Side-chain replacements in a nanobody designed against a Streptomyces globin

Target, a Streptomyces globin or one domain of it: MGRTQNATEDVSADGRDSRPVDVETMRATVRRLLSASAPPEAAELETLTQLLRGHIAVLIPEVQAAADAMPEDDIPRYCALACIGEAHRKVGIDAGPGLPNQLAHARRLARVVNALVDHHESLG

Starting nanobody, numbered sequentially along the chain: DVQLVESGGGLVQAGGSLRLSCAASGFLIDDYPMYWGRQAPGKGREWVSGIHPEPGYSAYASSVKGRFTISRDNAKNTLYLQMNNLKPEDTALYYCVKVRRGSSPSPGSGDKKYYWGQGTQVTVSS

Folding the sequences together gives this model.
């Protein structure tokens, strides 16, 4: 009957308490993939994909904590929890072979990051 | 800039159906969590339904589950609420709602987390 404590990834360089979520950096990563006039080349795409996976890993516990603080019947809470579930699913899917499939996968991750940041900023 | 224009409300007898529409401009509806909210006379605002920007997830208040369906048409940039088996207690001003990002100007009644449209009136007679 004890409370299961979620592990919180510590992103602080000094080994201190977790820093606030850097929304501006996360949104910039998303814009590079969703708003740029030209798609990234393969090496940059791989880097962006890993950045997006990192952003998702940071956002999930933050959004989960905010959702947990809301009433159980709250619609924005329910949508945020569904978004976390989708984030886990998308991170677990391998991109298909070739640059077009890798680009589509990265763009899907980017949309998940945007939605998680939206929930992070709107819940509470 | 951002606009949310609700339509499709009206007077309907109990048991009837209505489909509400929300024409969005200034953003793409498939990039945001979108919601329907309502305010009955003399009551506070309450959430009705929500839809996640990625496929597969919609949420409903328990009072409307099974009767209402949220959907969107991305080509028309339009959010919908199909309301079936309407009851007098569904009488309310219905709002389309979008999550805010940053400090962009926003019409409508405001909290700092959401844009609310002007609303469309639904009146269900017994």
């Amino acid at each position: 009957m004890g409370r299961t404590q979620n592990a919180t990834e510590d992103v602080s360089a000094d080994g201190r308490d977790s820093r606030p979520v850097d929304v501006e950096t996360m949104r910039a990563t998303v814009r590079r993939l969703l708003s740029a006039s030209a798609p990234p080349e393969a090496a940059e795409l791989e880097t962006l994909t890993q950045l997006l996976r990192g952003h998702i890993a940071v956002l999930i516990p933050e959004v989960q904590a905010a959702a947990d603080a809301m009433p159980e019947d709250d619609i924005p809470r329910y949508c945020a929890l569904a978004c976390i579930g989708e984030a886990h699913r998308k991170v677990g899917i391998d991109a298909g072979p070739g640059l077009p499939n890798q680009l589509a996968h990265a763009r899907r991750l980017a949309r998940v990051v945007n939605a998680l940041v939206d929930h992070h900023e709107s819940l509470g | 800039d951002v606009q949310l224009v609700e339509s499709g409300g009206g007077l309907v007898q109990a048991g009837g159906s209505l489909r509400l529409s929300c024409a969005a401009s200034g953003f793409l509806i498939d990039d945001y969590p979108m919601y329907w909210g309502r305010q009955a006379p003399g009551k506070g605002r309450e959430w009705v339904s929500g839809i996640h920007p990625e496929p597969g997830y919609s949420a409903y208040a328990s009072s409307v589950k099974g009767r209402f369906t949220i959907s969107r048409d991305n080509a028309k940039n339009t959010l919908y609420l199909q309301m079936n088996n309407l009851k007098p207690e569904d009488t309310a001003l219905y709002y389309c709602v979008k999550v805010r990002r940053g400090s962009s100007p926003s019409p409508g009644s405001g909290d700092k987390k959401y844009y609310w449209g002007q609303g469309t009136q639904v009146t269900v007679s017994s």

All structures and binding effects described here are computed estimates, which only experiment could confirm.

The first variant, Y57→F in the nanobody's CDR2, is favored by the calculation over the starting design. Y57 rests against target A82, and the phenylalanine keeps that contact while adding C79 on the same helix. A ring without a hydroxyl plausibly suits this largely nonpolar surface better. Hydrogen bonds also appear from binder H52 to target H119 and from binder K113 to the backbone of target L123. This variant becomes the baseline.

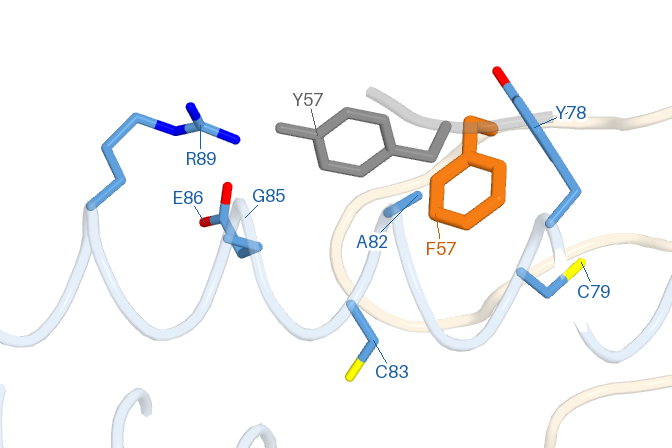
Y57→F near target C79 and A82, with the old side chain in gray, the new one in orange and target residues in blue. Only one of the repeated predictions is pictured each time, with dashes for its possible hydrogen bonds; the text follows the consensus of the predictions, so the two can differ.

K113→N, in CDR3, comes out behind the baseline in the prediction. Both side chains touch target S122, but the hydrogen bond moves from the backbone of L123 to that of S122, and binder P55 gains a contact with target C83. Lysine's reach or charge may be useful at this helix end, although so small a rearrangement does not clearly explain the loss. K113 stays.

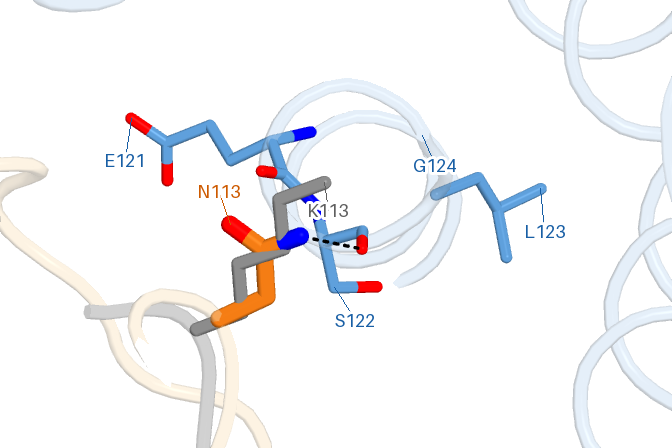
K113→N beside target S122 and L123.

H52→I, in CDR2, is computed to be favorable. The histidine touches target C83 and hydrogen-bonds to H119, whereas isoleucine gives up that bond and lies against both C79 and C83. Nearby, binder E54 gains contact with target A115 and binder P55 with A82, while K113 loses its bond to L123. A close nonpolar fit against the cysteines appears to be worth more than the lost hydrogen bonds. The baseline now carries I52 and F57.

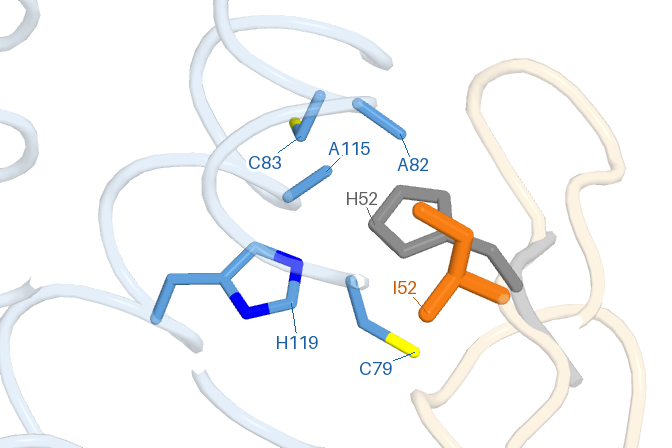
H52→I among target C79, C83 and H119.

The calculation strongly disfavors P33→E/Y35→I/Y114→F, and no reliable binding arrangement emerges. In the baseline, CDR1 residues P33 and Y35 cover target D118/H119 and I75/P76, respectively, and Y114 in CDR3 touches S122. A glutamate could be repelled by D118, and isoleucine may not fill the tyrosine's space, but the three effects cannot be separated.

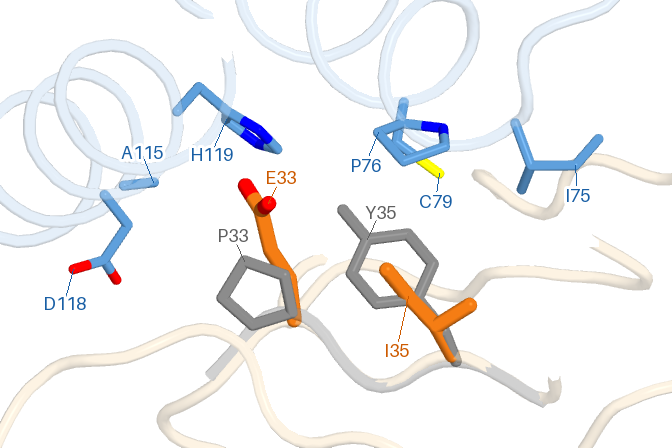
Y35→I and P33→E, laid onto the baseline pose, near target I75, P76, D118 and H119.

D31→Y/P33→L/P55→L falls far behind in the prediction. In CDR1, Y31 turns a glancing approach to target R111 into firm contact and forms a backbone hydrogen bond to N114, while L33 meets D118 and H119 as the proline does. In CDR2, L55 keeps E86 but trades A82 for C83. Binder I52 loses C83, and binder E54 loses A115. Replacing two prolines with bulkier, more flexible residues may unsettle the loops, though no single replacement can be blamed.

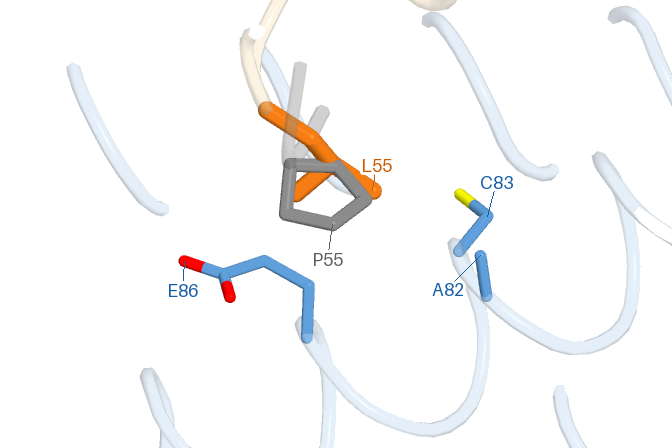
P55→L beside target A82, C83 and E86.

I52→L/P55→G/F57→G, all within CDR2, is computed to be highly unfavorable. L52 still reaches target C79 and C83 and adds A82, but neither glycine keeps a stable contact. The cover that P55 gives to A82 and E86 disappears, as does that of F57 over Y78, C79 and A82. Lost surface and a looser loop are likely causes, so the result says little about leucine itself.

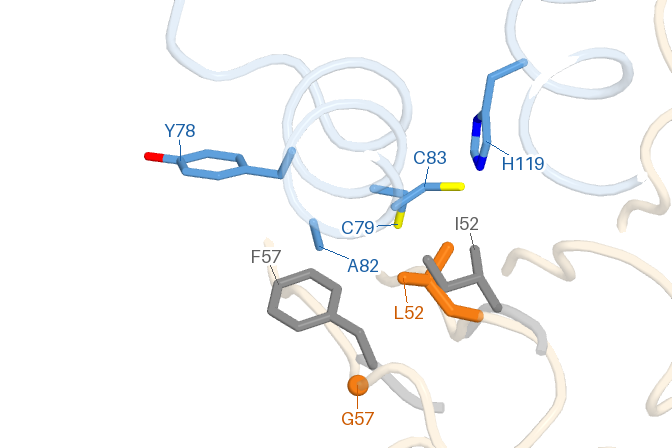
I52→L and F57→G facing target Y78, C79, A82 and C83.

V99→M, in CDR3, is heavily disfavored by the calculation. Valine sits against target D118 and S122, while the longer methionine keeps D118 and exchanges S122 for E121. In CDR2, I52 gains target A82, but E54, P55 and F57 lose A115, A82 and Y78, respectively. These distant changes suggest that extra length at position 99 shifts how the whole nanobody sits.

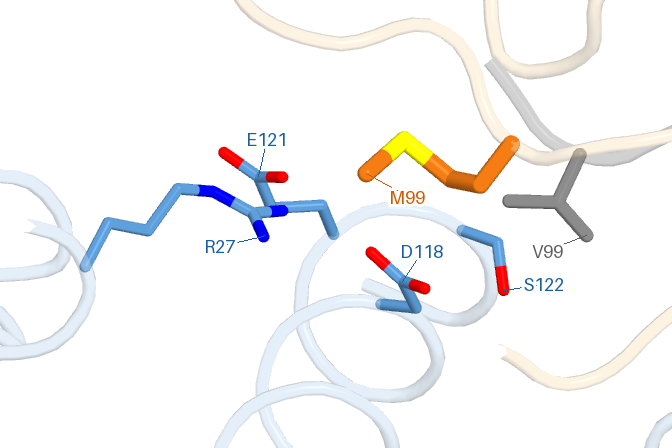
V99→M near target D118, E121 and S122.

With I52→Y, the design comes out far behind in the prediction and cannot be placed on the target with confidence. The isoleucine's site against target C79 and C83 is probably too tight for a large ring bearing a hydroxyl, which would fit the earlier preference for isoleucine over histidine.

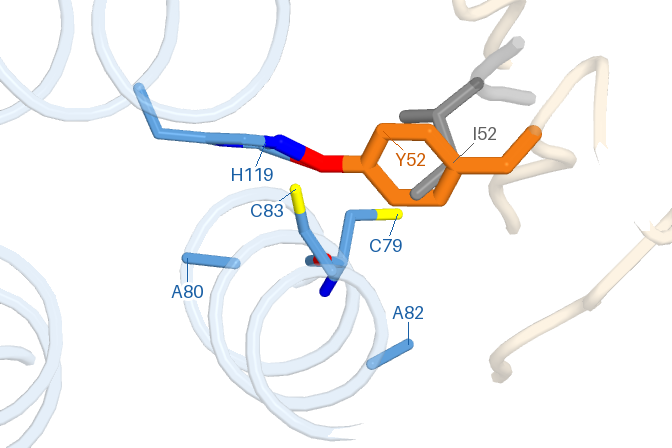
I52→Y beside target C79, A82, C83 and H119.

The CDR3 variant V99→N/R101→G/G102→V is computed to be unfavorable. N99 retains target D118 and S122 and hydrogen-bonds to the latter. G101 forfeits the arginine's salt bridge to D118, though it also removes a positive charge near target R27, which V102 now touches. CDR1 gains contacts with target N114 and A115, but binder Y35 loses I75 and binder E54 loses its salt bridge to R111. The lost charge pairs may outweigh the gains, and the baseline stands.

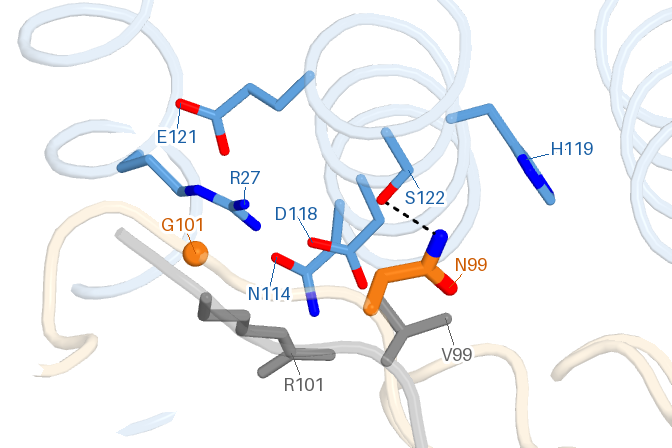
R101→G and V99→N near target R27, D118 and S122.

V99→K is disfavored in the calculation by a wide margin. Lysine keeps the valine's contacts with target D118 and S122 and adds a salt bridge to E121, an apparently good match for this acidic patch. Despite a few gains elsewhere, however, binder E54 loses both A115 and its salt bridge to R111. As with methionine, a long side chain here seems to disturb the fit of CDR2.

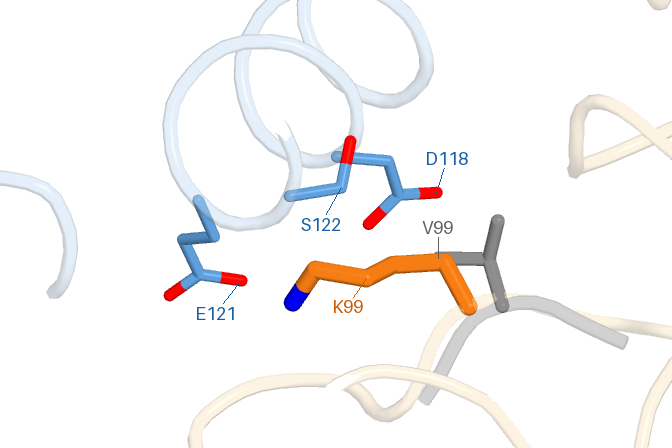
V99→K beside target D118, E121 and S122.

I51→L, in CDR2, comes out about level with the baseline in the prediction. I51 only grazes target C79, and leucine makes no lasting contact, so this position probably contributes little directly. Binder R101 loses some close contact with target D118 at no evident cost. The replacement is not carried forward.

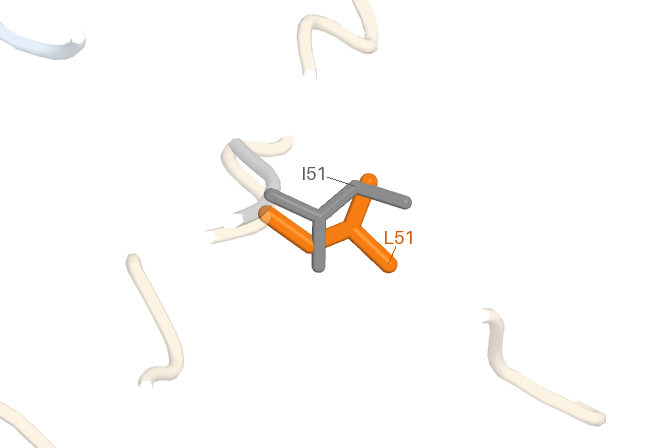
I51→L, with no target residue close enough to be drawn.

The calculation sharply disfavors I52→P. Proline holds neither of the isoleucine's contacts with target C79 and C83, and binder E54 loses A115 along with a salt bridge that it makes to K90 in the baseline. Nonpolar character alone is evidently not enough, since proline is probably too short to reach the cysteines and may also distort CDR2.

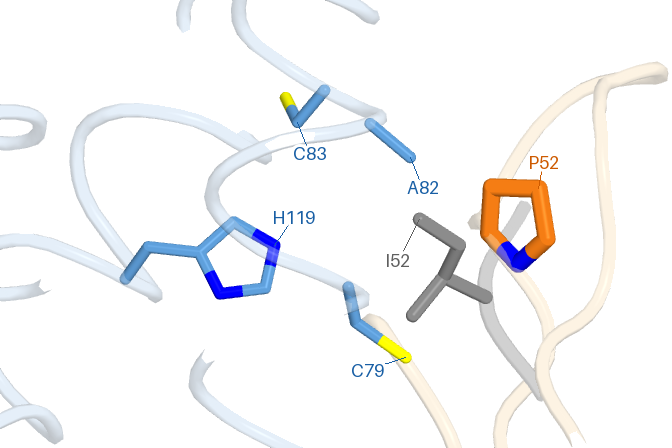
I52→P opposite target C79 and C83.

F57→L/G102→S/Y114→R is computed to be very unfavorable and yields no dependable model of the complex. It removes the aromatic rings that lie against target Y78, C79 and A82 (binder position 57) and against S122 (position 114), and adds a side chain where G102 only brushes E121. Loss of either ring could matter, as could a stiffer CDR3, but the variant does not distinguish among them.

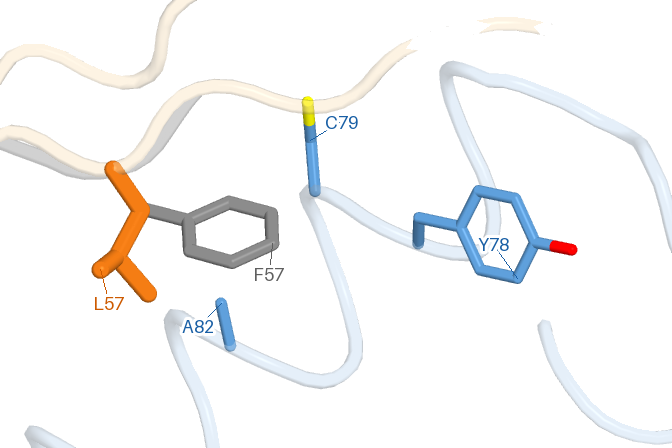
F57→L, laid onto the baseline pose, near target Y78, C79 and A82.

P33→E/Y35→V/E54→K also lands far behind in the prediction, with its placement on the target left uncertain. Baseline E54 forms salt bridges with target K90 and R111, so lysine would face like charges there, even though it could pair with nearby E86. The variant again puts an acid near target D118 and shrinks the side chain covering I75 and P76. Any of these changes could contribute.

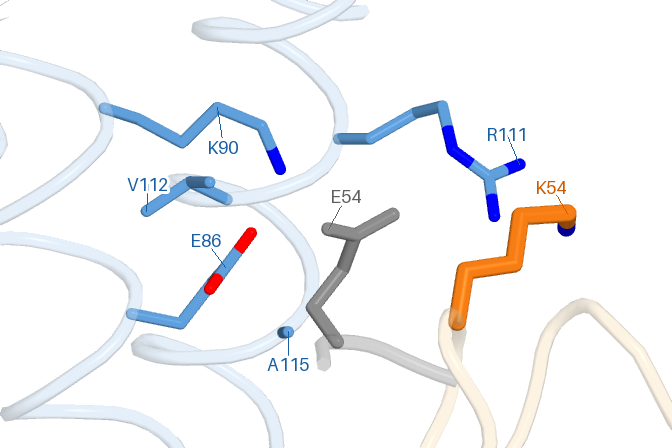
E54→K, laid onto the baseline pose, among target E86, K90 and R111.

D30→E/P33→T/S106→P comes out ahead in the prediction. In CDR1, D30 scarcely reaches target R111, whereas the longer glutamate forms a salt bridge with it. T33 gives up the proline's contact with D118, touches C79 and hydrogen-bonds to H119. Position 106 in CDR3 has no persistent target contact as either residue. Binder D31 gains a backbone hydrogen bond to target N114, I52 gains A82 and P53 gains A115, while E54 leaves R111 and is no longer close to the like-charged E86. The new CDR1 interactions are a plausible source of the gain, but none is tested alone. All three replacements are kept.

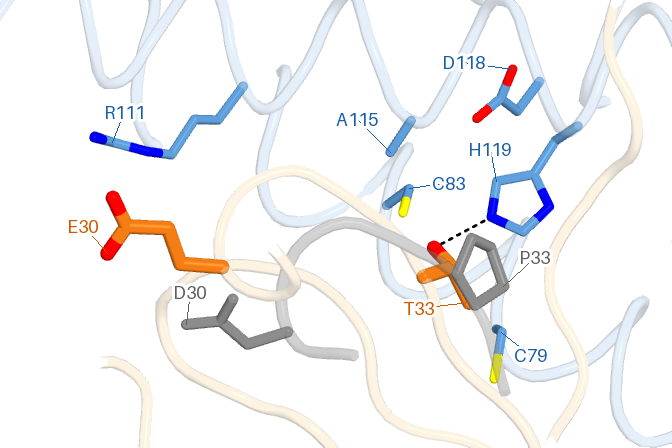
P33→T and D30→E near target C79, R111 and H119.

The best design overall combines D30→E/P33→T/H52→I/Y57→F/S106→P. It comes out far ahead of the starting nanobody in the prediction, and its interface is modelled with confidence.

Final nanobody: DVQLVESGGGLVQAGGSLRLSCAASGFLIEDYTMYWGRQAPGKGREWVSGIIPEPGFSAYASSVKGRFTISRDNAKNTLYLQMNNLKPEDTALYYCVKVRRGSSPPPGSGDKKYYWGQGTQVTVSS

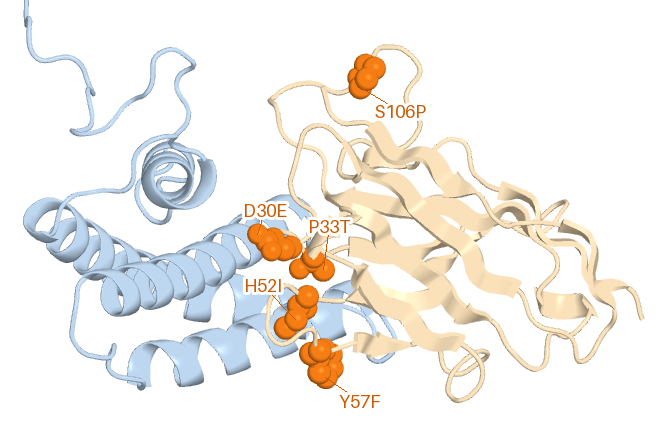
The final complex, with the target in pale blue, the nanobody in pale orange and side chains that differ from the start as orange spheres.

On this target, the predictions favor well-fitted nonpolar side chains over the helical surface from I75 to C83. The clearest evidence is for isoleucine at binder position 52, against target C79, A82 and C83, and phenylalanine at 57, against A82. Binder Y35, W47 and A59 cover the I75, P76 and Y78 end of that surface, although none is varied alone.

The target's charged and polar residues appear to call for complementary partners. In the final model, binder E30 and D31 pair with target R111, a small hydroxyl-bearing T33 bonds to H119, and R101 pairs with D118. Around target S122, the predictions favor a compact valine at binder position 99 and lysine over asparagine at 113, with Y114 alongside.

They argue against tyrosine or proline at 52 and against long side chains at 99, even one that adds a salt bridge. More tentatively, because these changes occur only in combination, they discourage an acid at 33, smaller residues at 35 or 57, replacement of P55, lysine at 54 and loss of R101.